The target is propanediol dehydratase from Enterococcus, and the binder is a minibinder of 66 residues.

Target sequence: MDKPAIIVYAEKLEEGLLNAFLYGIEEESIPYRVERKVYTDAAQTAYEAALASPLNVGIGYYQDTLCLHHKSLKRMEPYQVLAHVSIVPHVILRNFGSNAARIVKNTPLKSLELLEVNQ
Starting binder sequence: QSPREIILELYIKLAILKKIRKKLIKEGASKEEIEIVSKAIQAIKNFLFGPGKENSKLDEEEEENQ

Computed backbone of the complex, before any changes:
């Protein structure tokens, strides 16, 4: 496939969780393709997705963990890692997805942390 | 307490601990006091985001933009 796309390797990821972070990619207007592949861990899975991506950006899911990766990085040094995916606030998942698109657009990344705390 | 509530509490605690660490640095607290808070921050970051060296660098960059 030679069409530009972020590649998402999401074997065994629950559809509601998958959709939660895909909405982040969609809001940034960058194309993506979801495939059912997995490698030995989330970082490797994301790295393989980045290698397969015409846009050089990949997302990999493995055992409740998401990784965001880029072809130019070292395999063990992903851009971002998010653990406990099944129980994190969905706004964090959405920001994670948005960040994949923001790497492609070279725009500032959103925080995966809560920036404001009242009380 | 549900697992989702526990995770939310960890995200909140992380933000609070970072504010405490920033205040301790500005007030000239001892290296040992700052290290205790830094270790707590790192433990939470490892749990939420997996272990990695990038967590320490990100702390410094986030402080600069505040």
């Amino acid at each position: 496939m030679d069409k530009p796309a972020i590649i998402v390797y999401a074997e065994k990821l629950e559809e509601g969780l998958l959709n939660a972070f895909l909405y982040g990619i969609e809001e940034e207007s960058i194309p993506y393709r979801v495939e059912r592949k997995v490698y030995t861990d989330a970082a490797q899975t994301a790295y393989e997705a980045a290698l397969a991506s015409p846009l050089n950006v990949g997302i990999g899911y493995y055992q409740d963990t998401l990784c965001l990766h880029h072809k130019s990085l070292k395999r063990m040094e992903p851009y971002q890692v998010l653990a406990h995916v099944s129980i994190v606030p969905h706004v964090i998942l959405r920001n994670f997805g948005s960040n994949a698109a923001r790497i492609v657009k070279n725009t500032p990344l959103k925080s995966l942390e809560l920036l404001e705390v009242n009380q | 307490q549900s697992p989702r509530e526990i995770i939310l509490e960890l995200y909140i605690k992380l933000a609070i601990l970072k504010k405490i660490r920033k205040k301790l640095i500005k007030e000239g607290a001892s290296k040992e006091e700052i290290e205790i808070v830094s270790k707590a921050i790192q433990a939470i970051k490892n749990f939420l985001f997996g272990p990695g060296k990038e967590n320490s660098k990100l702390d410094e960059e986030e402080e600069e933009n505040q």

Every structure and every outcome below is computed; nobody has measured how tightly any of these designs binds.

Does L48F confer improved recognition of the target? Leu48 sits in the binder's second helix, and its backbone hydrogen-bonds with the backbone of the target's Ala83. The working design, for now, is the starting sequence.

Prediction: No, recognition worsens, and by a large margin. The model finds no reliable placement for Phe48. A plausible reason is size: the bulkier aromatic ring may not fit where leucine did. The starting sequence stays in place.

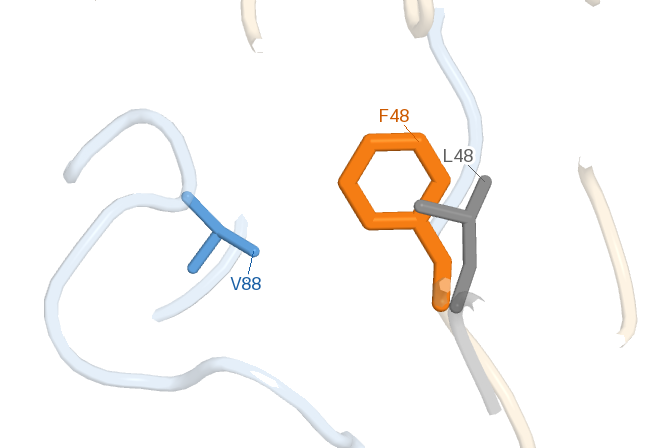
L48F beside the target's Val88, with the old side chain in gray, the new one in orange and the target's residues in blue. These views use one predicted model apiece and draw its polar contacts as dashes; the text follows the consensus of the predictions, so the two can differ.

Tell me if Y11V compromises binding. Tyr11, in the binder's first helix, packs against Pro89, Ile92 and Leu114 of the target.

Prediction: Yes, binding is badly compromised. Val11 has no dependable pose, so its contacts can't be read. Valine is much smaller and lacks the aromatic ring, so it probably can't cover the same three residues. The working design is unchanged.

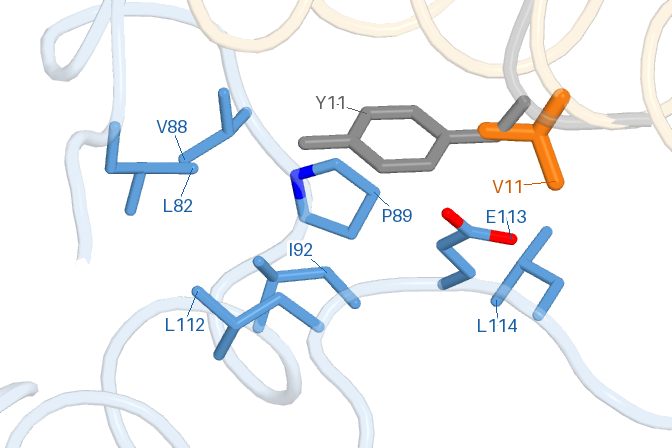
Y11V, laid onto the earlier design's pose, near the target's Pro89, Ile92 and Leu114.

How does R4A/L14A/K18R/F47W alter the way the binder recognises the target? Three of these residues are in the first helix. Arg4 hydrogen-bonds through its side chain to the backbone of the target's Ser86 and packs on Ile87, Leu14 packs on Glu113, and Lys18 forms a salt bridge with Glu113. In the second helix, Phe47 packs on His84 and hydrogen-bonds to it through its own backbone.

Prediction: Recognition worsens greatly. None of the four new residues is placed with confidence. The two alanines remove side-chain reach, which may contribute, but the substitutions came together and no single one can be blamed. The variant is set aside.

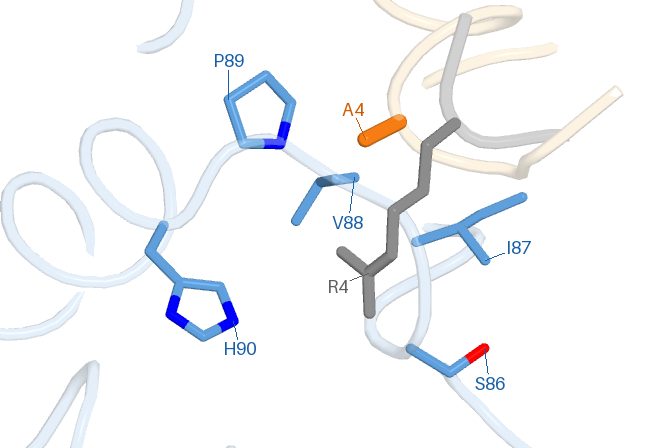
The R4A part of the variant, laid onto the earlier design's pose, near the target's Ser86 and Ile87.

With respect to the target, is the I20E/K45R/G52S/S56R variant predicted to bind more tightly than the working design? Lys45, in the second helix, only grazes the target's Glu113. Ile20 in the first helix, Gly52 in a loop and Ser56 in the third helix have no lasting contact.

Prediction: Yes, tighter binding is expected, a plain gain. Arg45 now forms a salt bridge with Glu113, a sensible match of opposite charges, while the other three new residues still touch nothing steadily. The new contact may help, but the four changes can't be separated. This variant becomes the working design.

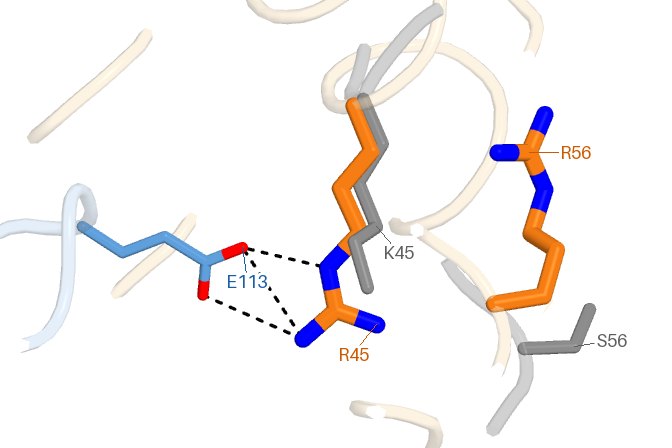
K45R and S56R, with the target's Glu113.

Could K18Y give the binder a tighter hold on the target? Lys18, in the first helix, holds the target's Glu113 through a salt bridge.

Prediction: No, a much looser hold. Tyr18 can't be placed reliably. Tyrosine is neutral, so it cannot replace lysine's charge pairing with Glu113, and that is the likeliest cause. The working design keeps Lys18.

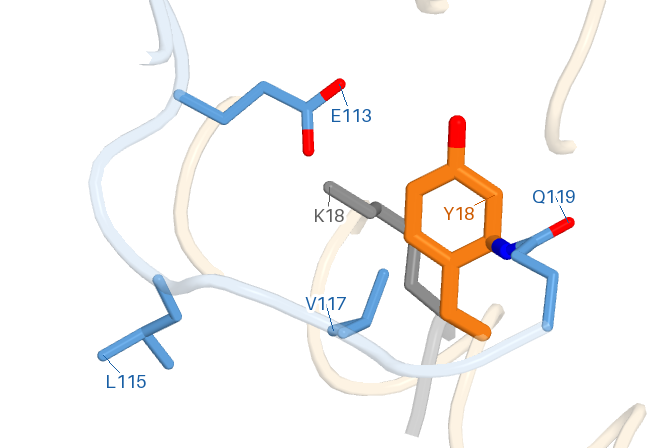
K18Y near the target's Glu113, Leu115, Val117 and Gln119.

Is the L14A version of the binder a better binder than the working design? Leu14 packs against the target's Glu113 from the first helix, and here it changes alone.

Prediction: No, it's a poorer binder, by a clear though not drastic margin. Ala14 makes no steady contact. Nearby, the binder's Ala15 now packs on Leu114, but the binder's Glu61 comes close to Glu113, where like charges should repel. The shorter side chain probably gives up useful packing. Leu14 stays.

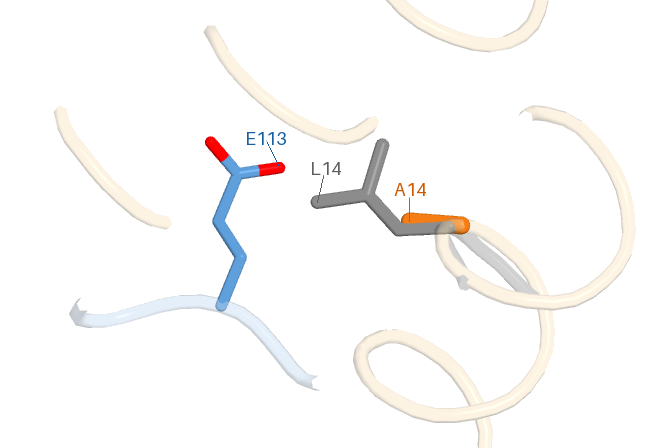
L14A beside the target's Glu113.

Does L14I confer improved recognition of the target? The same leucine, still packed on the target's Glu113, is swapped for a side chain of equal size but different branching.

Prediction: No, recognition worsens, again clearly but not drastically. Ile14 still packs on Glu113, so the listed contact doesn't explain the loss. The change in shape may matter, but the model doesn't show how. The working design carries on with leucine.

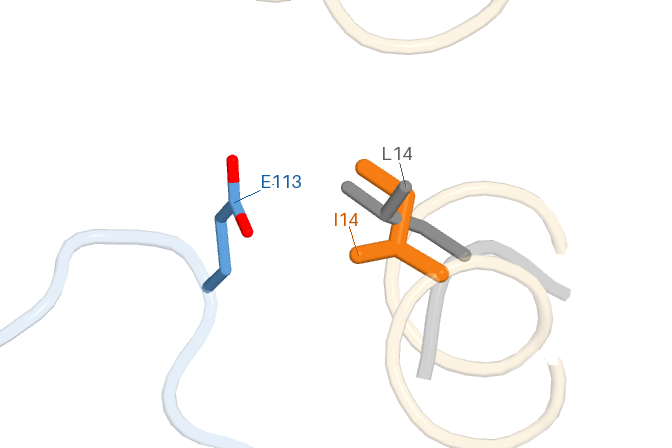
L14I beside the target's Glu113.

Tell me if E35K/P51S compromises binding. Glu35 lies in the second helix and Pro51 in the loop after it. Neither has a steady contact with the target.

Prediction: It doesn't; it strengthens it, plainly. Lys35 still touches nothing, and Ser51 only skims the target's Pro78 and Val81. Elsewhere, the binder's Glu54 gains a hydrogen bond to the target's Gln80, a reasonable pairing of polar groups. Which substitution deserves the credit is unknown. Both are carried forward.

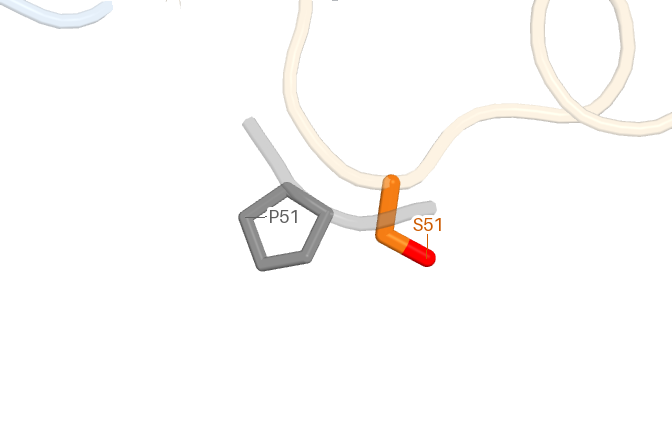
P51S, with no target residue close enough to be drawn.

How does K57E alter the way the binder recognises the target? Lys57, in the third helix, has no lasting contact with the target.

Prediction: Recognition improves, by a plain margin. Glu57 doesn't touch the target steadily either, so the contacts offer no explanation. Because this is a single substitution, the gain does belong to it, even though the cause is hidden. Glu57 joins the working design.

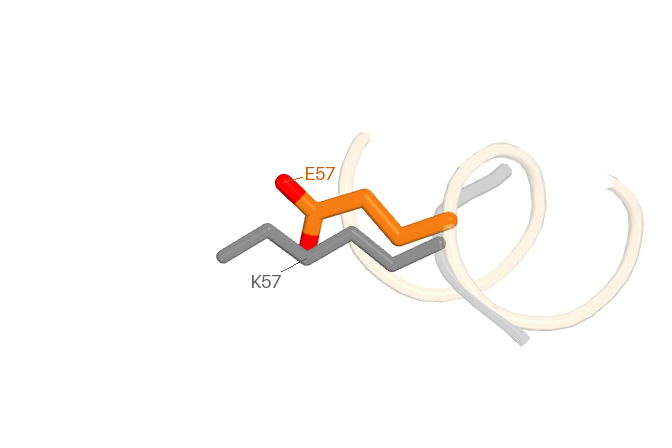
K57E, with no target residue close enough to be drawn.

With respect to the target, is the S51P/R56K variant predicted to bind more tightly than the working design? Ser51 lightly touches the target's Pro78 and Val81. Arg56, in the third helix, is now modelled in a salt bridge with the target's Glu77.

Prediction: No; binding is clearly weaker. Pro51 keeps the same light touch, while Lys56 is left with only a marginal contact to Glu77. Lysine is still positively charged, so the likelier loss is the close pairing rather than the charge itself. With two changes, that remains tentative. Neither is kept.

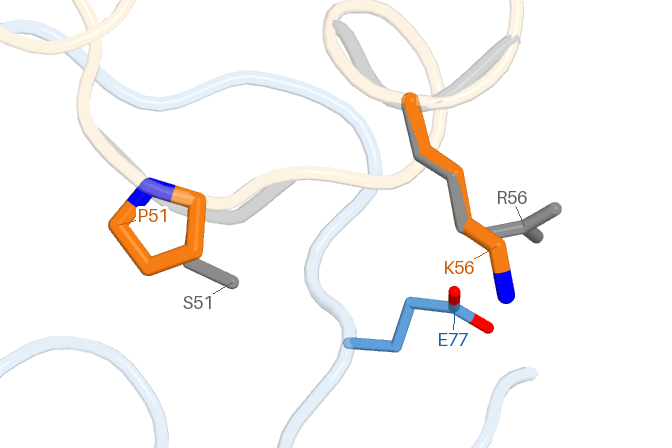
S51P and R56K, with the target's Glu77.

Could R4Q/F49H give the binder a tighter hold on the target? Arg4 packs on the target's Ile87. Phe49, near the end of the second helix, packs on Leu82, Leu112 and Glu113.

Prediction: No, a far looser hold. Gln4 still packs on Ile87. His49 gains a side-chain hydrogen bond to the backbone of Leu112 and packs on that residue, but loses Leu82 and Glu113. A smaller, more polar ring probably suits this partly greasy site less well, though the two substitutions aren't separated. The working design stands.

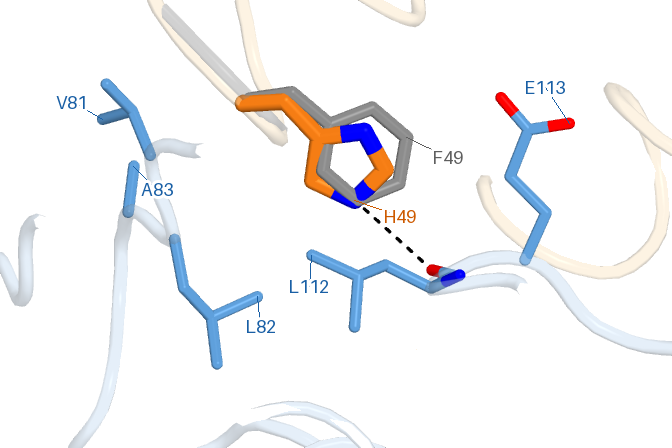
F49H near the target's Leu82, Leu112 and Glu113.

Is the L14A/S51D/E54F/R56E version of the binder a better binder than the working design? Leu14 packs on the target's Glu113, Ser51 skims Pro78 and Val81, and Arg56 pairs with Glu77. Glu54, in the third helix, packs on Gln80, hydrogen-bonds to it, and shares a backbone-to-backbone hydrogen bond with Tyr79.

Prediction: No, it's a much poorer binder. None of the four replacements has a trustworthy position. R56E would set a negative charge where the target already has Glu77, a likely source of repulsion. L14A is unfavorable alone, but the shares of the other three are unknown. All four are dropped.

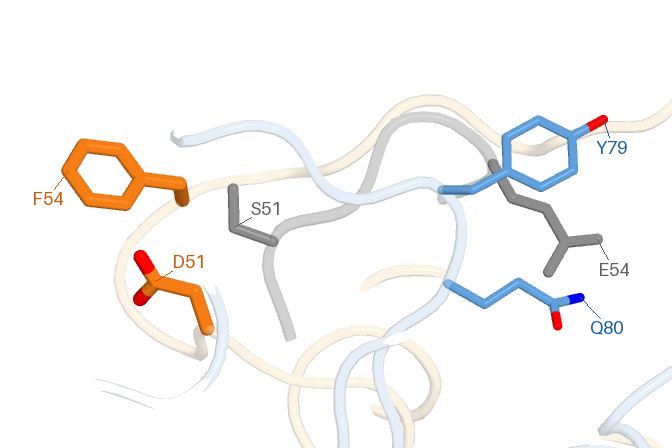
S51D and E54F, laid onto the earlier design's pose, near the target's Tyr79 and Gln80.

Does F49P confer improved recognition of the target? Phe49 covers the target's Leu82, Leu112 and Glu113, and this time it changes alone.

Prediction: No, recognition worsens severely. The model can't place Pro49 with confidence. Proline lacks the large aromatic side chain and also tends to disrupt helices, so either could be responsible. Phe49 remains.

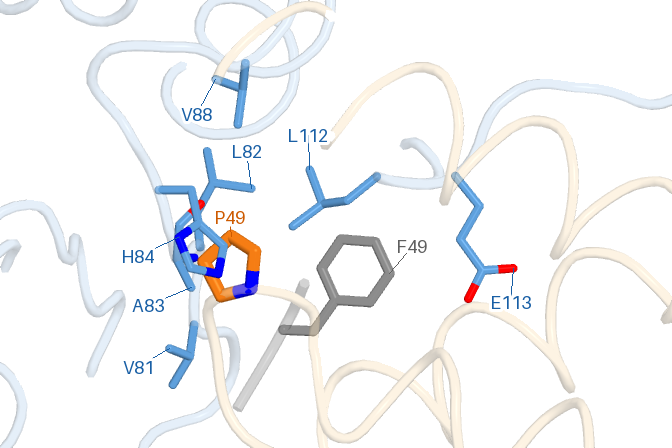
F49P, laid onto the earlier design's pose, near the target's Leu82, Leu112 and Glu113.

Tell me if I7T/F49N compromises binding. Ile7, in the first helix, packs on the target's His84, Ile87 and Val88, while Phe49 packs on Leu82, Leu112 and Glu113.

Prediction: Yes, binding is heavily compromised. Neither new residue settles into a believable pose. Both substitutions trade a greasy side chain for a smaller polar one, which probably suits these largely nonpolar surroundings poorly. How the damage divides between them is unclear. The working design is untouched.

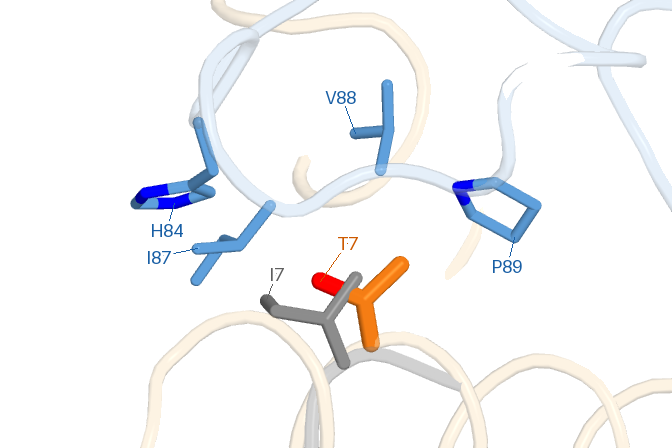
I7T, laid onto the earlier design's pose, near the target's His84, Ile87 and Val88.

How does R45Y/F47N/K53M/R56H alter the way the binder recognises the target? Arg45 and Arg56 hold the target's Glu113 and Glu77 by salt bridges. Phe47 packs on His84 and hydrogen-bonds to it through its backbone. Lys53, in the third helix, packs on Leu73, Glu77 and Tyr79 and shares a backbone-to-backbone hydrogen bond with Pro78.

Prediction: Recognition worsens by a large margin. Tyr45 merely brushes Glu113, and Met53 and His56 have no steady contact. Asn47 keeps the backbone hydrogen bond to His84 and adds one from its side chain, but no longer packs there. Contacts from the binder's Ile7, Tyr11 and Ser52 thin out too. Losing both salt bridges is a likely factor, among several. Nothing carries over.

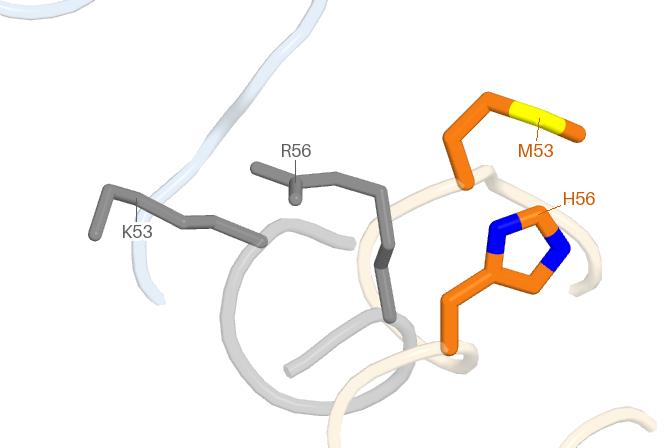
K53M and R56H, with the old binder laid onto the new pose and no target residue close enough to be drawn.

With respect to the target, is the Y11V/L14R variant predicted to bind more tightly than the working design? Tyr11 now packs on Val88 as well as Pro89, Ile92 and Leu114 of the target, and Leu14 packs on Glu113.

Prediction: No; binding is far weaker. Neither Val11 nor Arg14 has a dependable pose. Y11V is already very unfavorable alone in the starting sequence, and the lost aromatic bulk probably matters here too. Whether L14R adds harm can't be told. The working design keeps both original residues.

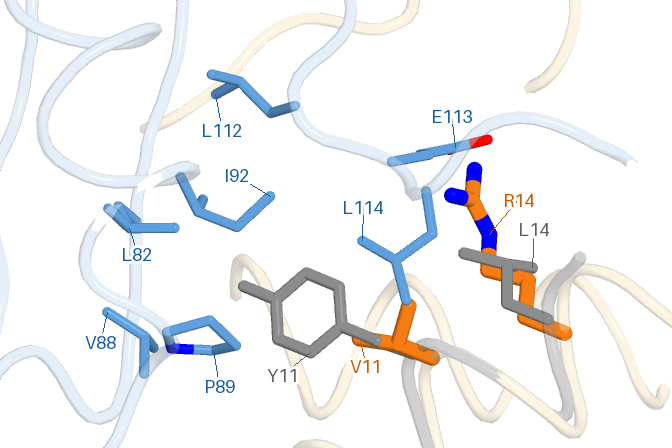
Y11V and L14R, laid onto the earlier design's pose, near the target's Val88, Pro89, Ile92, Glu113 and Leu114.

Could P3M/A15G/R56L/L58V give the binder a tighter hold on the target? Pro3 and Ala15, in the first helix, lightly touch Ile87 and the Leu114–Leu115 stretch of the target. Leu58, in the third helix, grazes Glu113, and Arg56 holds Glu77 by a salt bridge.

Prediction: No, a far looser hold. None of the new residues is confidently placed. Leucine carries no charge to pair with Glu77, which may be part of the loss, but four changes at once leave the cause open. The variant is discarded.

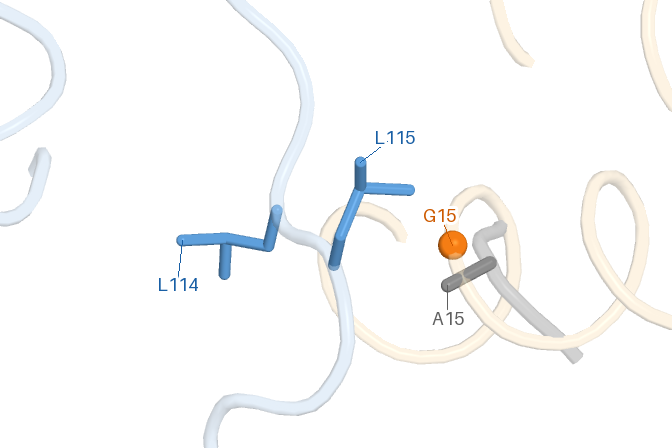
A15G near the target's Leu114 and Leu115.

The best design overall is therefore the working design that took its last change at K57E. It differs from the start by I20E, E35K, K45R, P51S, G52S, S56R and K57E, and is predicted to bind far better.

Final binder sequence: QSPREIILELYIKLAILKKERKKLIKEGASKEEIKIVSKAIQAIRNFLFGSSKENRELDEEEEENQ

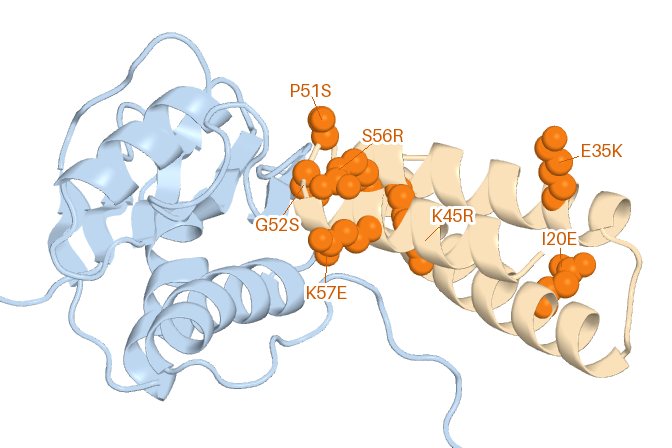
The whole final complex, with the target in pale blue, the binder in pale orange and the side chains that differ from the start as orange spheres.

What does this target want from a binder? The predictions favor a greasy, well-filled first helix: Ile7 against His84, Ile87 and Val88, and aromatic Tyr11 against Val88, Pro89, Ile92 and Leu114. Leucine is favored at 14, where alanine and isoleucine each do worse alone. In the second helix, they favor Phe49 over Leu82, Leu112 and Glu113; proline fails alone, and histidine and asparagine fail in company. Leu48 also looks worth keeping, since phenylalanine there does much worse.

The target's acidic residues call for positive charge. Lys18 and Arg45 both pair with Glu113, and Arg56 pairs with Glu77. Only K18Y tests one of these alone; the evidence for arginine at 45 and 56 comes from combined changes. Around the target's Pro78, Tyr79 and Gln80, the final model relies on Ser52, Lys53 and Glu54, with backbone hydrogen bonds from the last two.

The predictions advise against shrinking Tyr11, neutralizing Lys18 or breaking up the aromatic site at Phe49. Adding negative charge near Glu77 or Glu113 looks risky, though no variant tests that alone. Positions away from the contacts still matter: K57E is predicted to help without touching the target, for reasons the model leaves unexplained.